# Nanobody variants against a Haladaptatus HTH asnC-type protein

The target was an HTH asnC-type domain-containing protein from Haladaptatus.

Target sequence: MSNDTLDDVDRGILHLLQKDARSMTTTEMGEAVGVSASTVGNRLQRLENENIIKGYHPQIDYHNAEFPLRVLFICTAAIPRREELAERALAAENVVNVKEIMAGVENVHVEAVAPTREEVTGVGKALDEIGLDVMNEVLVKDEYVQPFDHFGQDEVSE

Starting nanobody, numbered sequentially along the chain: QWQLVESGGGLVQAGGSLRLSCTASGFIFEDYNMGWYRQTAGNEREWVAFIGMFGSTKYADSVKGRFTISRDNAKNTVYLQMNSLKPEDTAVYYCAAAENGGYFNYEEDIAYWGQGTPVTVSS

All structures and binding effects here were computed rather than measured, and could be mistaken.

## Round 1: F54W and Y103L

The predicted effect of F54W with Y103L on binding was strongly negative. In the starting binder, F54 in CDR2 lay against target V71, R117, V120 and E137, while Y103 in CDR3 rested on target E106 and N136 and hydrogen bonded to E106. The variant could not be placed reliably on the target. Tryptophan may have been too large, or leucine a poor substitute for a ring, but the pairing left the cause open.

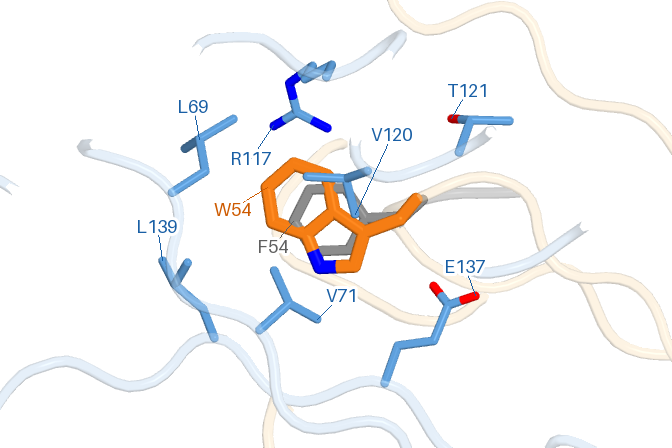
F54W near target V71, R117, V120 and E137, with the old side chain gray, the new one orange and target residues blue. Only one of the repeated predictions is pictured each time, with dashes for its possible hydrogen bonds; a bond that most other predictions lack is treated as absent in the text.

## Round 2: G55L and S56Q

G55L and S56Q, applied to CDR2, yielded a binder predicted to be about equivalent to the running best, which remained the starting design. G55 had only grazed target E137, whereas leucine reached target T121. Glutamine lay against target V134 and E137 but lacked serine's hydrogen bonds to E137. Binder K58 gained a hydrogen bond to the target V134 backbone, and binder M53 lost its backbone bond to target R117. Gains and losses plausibly cancelled.

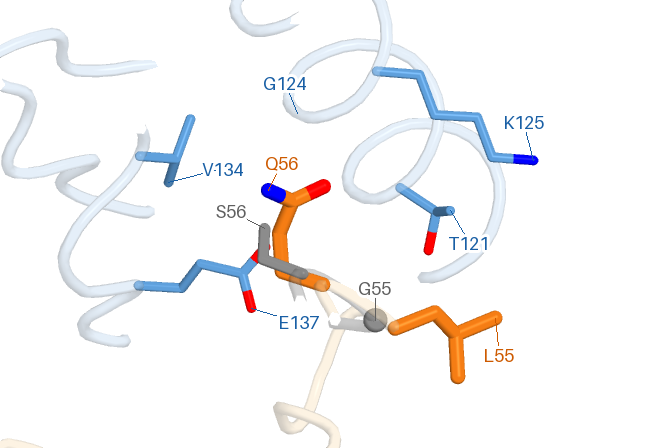
G55L and S56Q beside target T121, V134 and E137.

## Round 3: E30W and F54E

For E30W with F54E, the computed binding verdict was very unfavorable. Binder E30, in CDR1, had leaned on target R117 and made a backbone hydrogen bond to it. No dependable complex emerged for the variant. Glutamate at 54 might seem a partner for that arginine, but it would also bring charge near target V71 and V120, a likely cost that could not be separated from E30W.

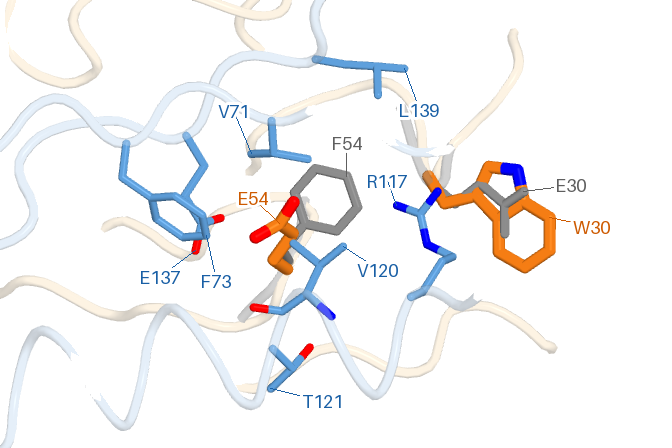
E30W and F54E laid onto the earlier design's pose, with target V71, R117, V120 and E137.

## Round 4: Y103F

Y103F probably left the binder holding the target more tightly, according to the prediction, and became the running best. Removing the hydroxyl cost the hydrogen bond to target E106, but the ring stayed against target E106 and N136 and now met I74. Elsewhere, binder F50 settled on target M135, and binder N33 and M53 gained hydrogen bonds with target E137. The site seemed to value a nonpolar ring above a polar tip.

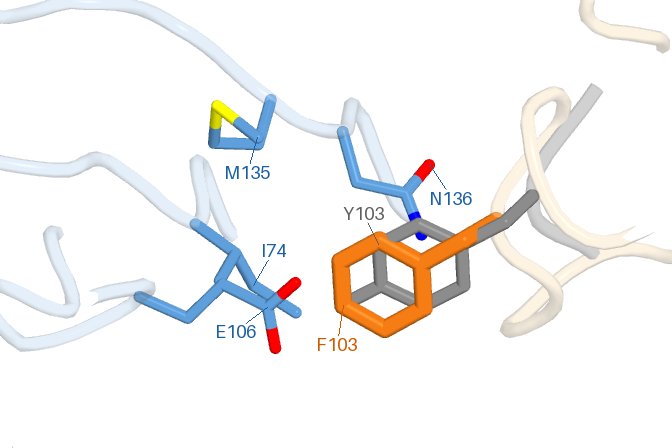
Y103F among target I74, E106, M135 and N136.

## Round 5: Y32R and G52L

With Y32R and G52L in place, the running best was outperformed in predicted binding, and both replacements were carried forward. Binder position 32, in CDR1, made no lasting target contact as either residue. In CDR2, G52 had merely brushed target E137, while leucine lay along the target strand from V134 to E137.

Binder M53 also gained packing against target E137, binder G101 a backbone hydrogen bond to target N136, and binder Y106 contact with target E106. The binder lost its D31 salt bridge to target R117 and its recent N33 and F50 contacts. Leucine filling spare room was the likelier explanation, though it was never tested without Y32R.

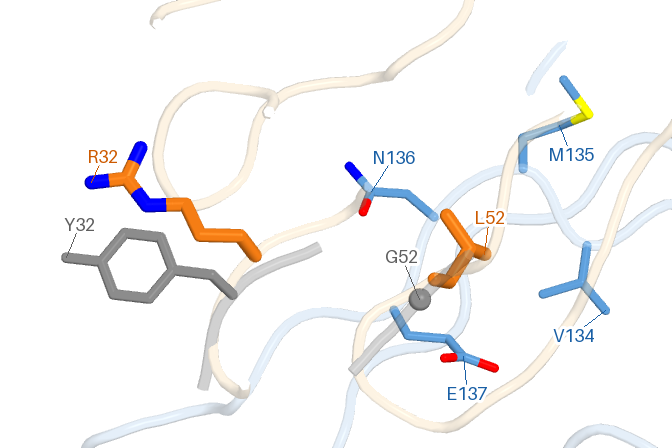
The G52L and Y32R variant, with target V134, M135, N136 and E137.

## Round 6: L52W

L52W had a large negative effect on modelled binding. Where leucine had fitted against target V134 to E137, tryptophan left the nanobody without a convincing position on the target. The space beside this strand apparently accepted a medium aliphatic side chain but not a broad, rigid indole.

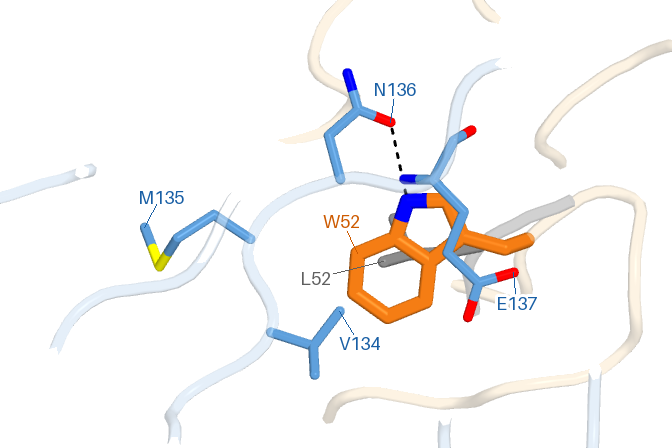
L52W alongside target V134, M135, N136 and E137.

## Round 7: E107R

Introducing E107R into CDR3 yielded a binder computed to be on a par with the running best, and it was not kept. Neither glutamate nor arginine touched the target consistently. Even a charge reversal mattered little here, presumably because the side chain had no partner across the interface.

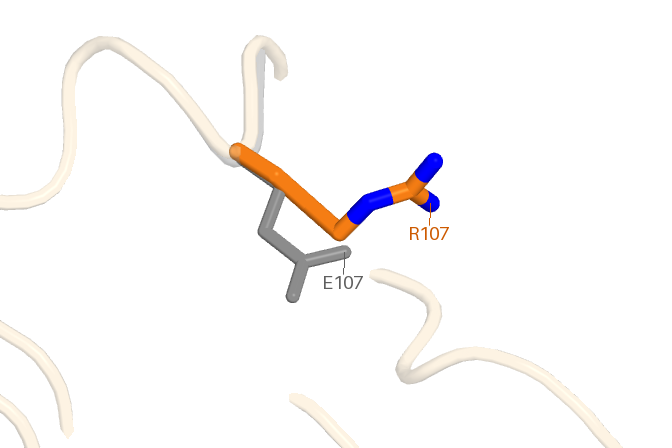
E107R, with no target residue close enough to be drawn.

## Round 8: Y106R

The predicted verdict on Y106R was neutral, so tyrosine stayed. Binder Y106, in CDR3, had rested against target E106 and hydrogen bonded to it, and arginine formed a salt bridge with the same glutamate. The ion pair seemed to repay only what was lost, perhaps because charged groups must shed water in order to pair.

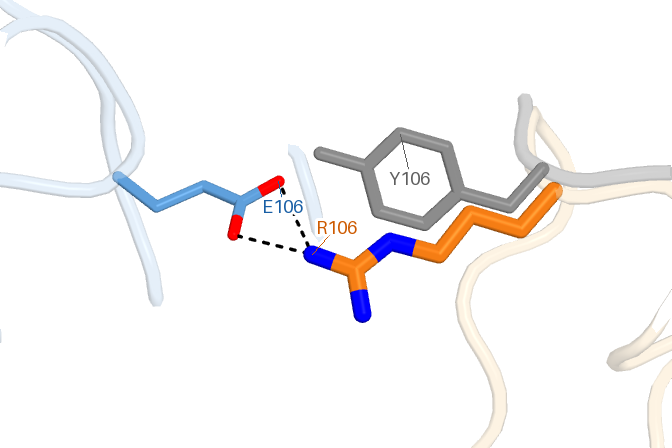
Binder replacement Y106R next to target E106.

## Round 9: F54D

F54D was expected to leave the binder gripping the target far less tightly. Phenylalanine had covered target V71, R117, V120 and E137, with backbone hydrogen bonds to T121 and E137, and with aspartate no trustworthy arrangement was found. This single replacement showed that position 54 mattered in its own right. A short carboxylate probably could not cover the valines and would be costly to bury, even near an arginine.

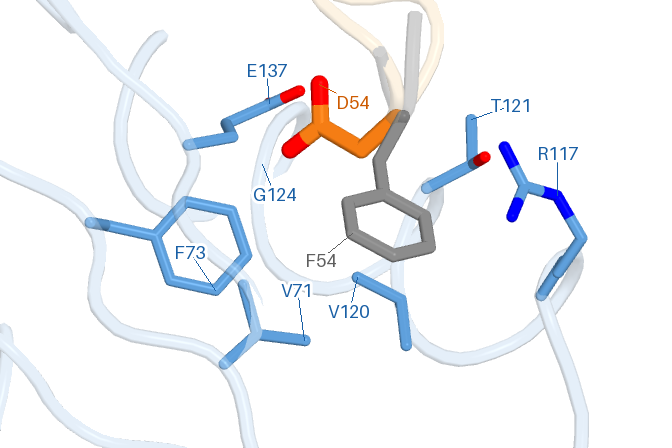
F54D laid onto the earlier design's pose, with target V71, F73, R117, V120 and E137.

## Round 10: F103H

When F103H went in, the running best remained the better predicted binder. Phenylalanine had touched target I74, E106, M135 and N136, whereas histidine kept only E106, to which it hydrogen bonded. Binder L52 and K58 also came away from target M135, and binder Y106 lost its hydrogen bond to target E106. As with tyrosine at 103, a polar bond to that glutamate seemed worth less than broad nonpolar contact.

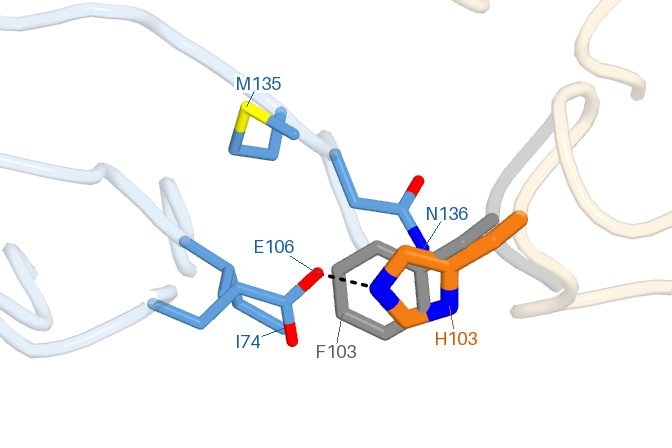
F103H with target I74, E106, M135 and N136.

## Round 11: F54V and G101Q

The computed effect of F54V with G101Q was sharply negative. Binder G101, in CDR3, had made a backbone hydrogen bond to target N136, and the variant gave no reliable interface to compare. Valine, though hydrophobic, may have been too short to replace the ring at 54, and glutamine may have crowded a loop that relied on glycine. Either could have accounted for the loss.

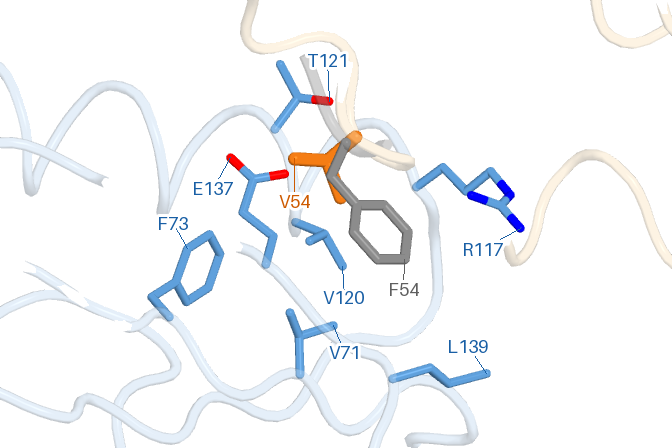
F54V near target V71, R117, V120 and E137.

## Round 12: F104V

F104V, applied to CDR3, yielded a tighter predicted binder and became the running best. Neither side chain made persistent contact with the target, so direct contacts did not explain the gain. Elsewhere, binder D31 recovered its salt bridge to target R117 and touched target L139, and binder N33 regained its hydrogen bond to the target E137 backbone, while binder L52 lost contact with target M135. The smaller residue may have let the loops settle differently.

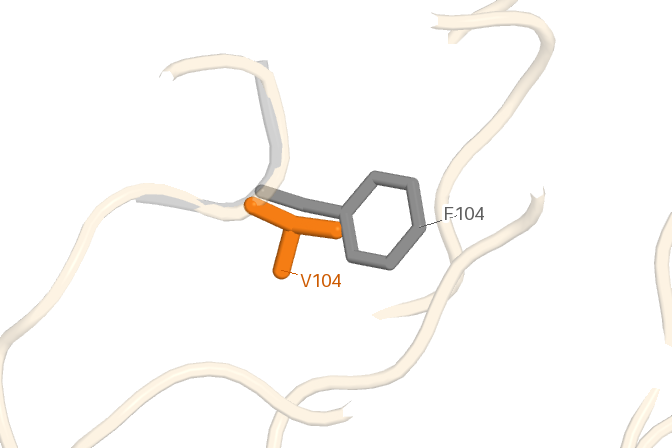
F104V, with no target residue near enough to appear.

## Round 13: L52D and S56M

For L52D with S56M, the modelled verdict was heavily unfavorable. Binder L52 had lain against target V134, N136 and E137, and binder S56 had touched V134 and hydrogen bonded to E137. The variant had no well-defined binding mode. Aspartate may have been repelled by target E137, and methionine lacked serine's hydroxyl, but their shares of the loss were unresolved.

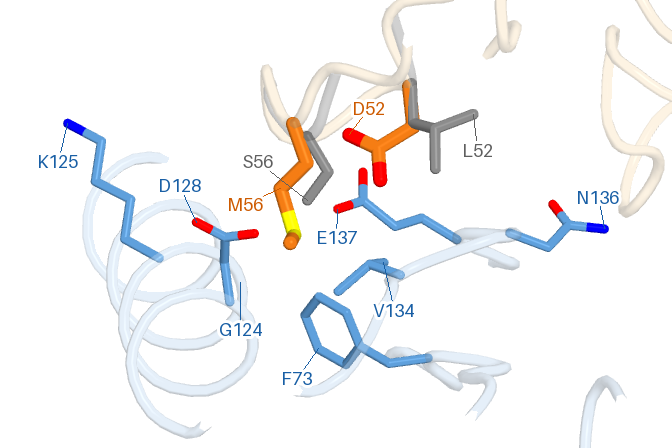
L52D and S56M laid onto the earlier design's pose, with target D128, V134, N136 and E137.

## Round 14: E30W and F54D

By prediction, E30W with F54D probably left the binder holding the target much less tightly. Both original side chains had leaned on target R117, and the variant could not be positioned with any certainty. F54D alone had done comparable damage in round 9, so this result said little about tryptophan at 30.

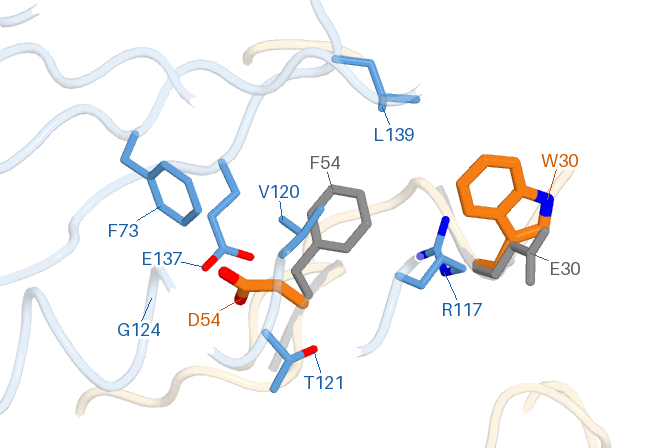
E30W and F54D laid onto the earlier design's pose, with target R117, V120, T121 and E137.

## Round 15: S56Y and F103L

With S56Y and F103L installed, the running best stayed by far the better predicted binder. Tyrosine at 56 kept contact with target V134 and reached target D128, hydrogen bonding there instead of to E137. Leucine at 103 retained target M135 and N136 but lost I74 and E106. Binder F50 and K58 left target M135, and binder Y106 lost its hydrogen bond to target E106. Reduced coverage at 103, added bulk at 56, or both could have been responsible.

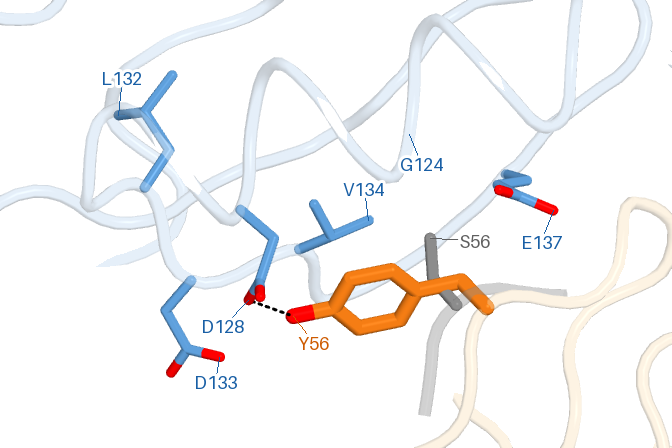
S56Y near target D128, V134 and E137.

## The best design and what the target wants

The best design came from round 12. It carried Y32R, G52L, Y103F and F104V, and was predicted to bind far better than the start, with a confidently modelled interface.

Final sequence: QWQLVESGGGLVQAGGSLRLSCTASGFIFEDRNMGWYRQTAGNEREWVAFILMFGSTKYADSVKGRFTISRDNAKNTVYLQMNSLKPEDTAVYYCAAAENGGFVNYEEDIAYWGQGTPVTVSS

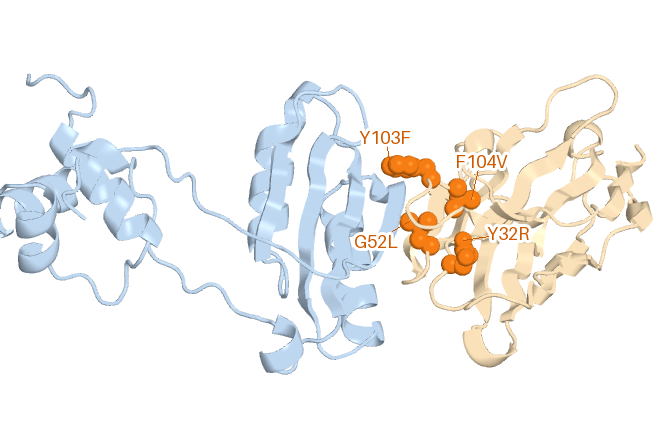
The whole final complex, with the target pale blue, the binder pale orange and the side chains that differ from the start as orange spheres.

The predictions favored a binder that covered the target strand from D133 to L139 and the neighboring helix around R117, using hydrophobic side chains of well-matched size. They favored phenylalanine at binder position 54, against target V71, R117, V120, E137 and L139, and leucine at 52, along the strand. At 103, phenylalanine reached target I74 and outdid both tyrosine and histidine.

Polar contacts surrounded this core in the best model. Binder D31 and K58 formed salt bridges with target R117 and D133, respectively. Binder N33, G101 and G102 hydrogen bonded to target N136, binder S56 to target E137, and binder Y106 to target E106, where arginine served about equally well. Most of these contacts were never tested singly.

The predictions disfavored aspartate at binder position 54, tryptophan at 52 and polar rings at 103. Every other replacement of F54 also fared badly, as did L52D, though only in pairs. Added positive charge at 106 or 107 brought no clear benefit, while the preference for valine over phenylalanine at 104 suggested that residues just outside the interface also deserved attention.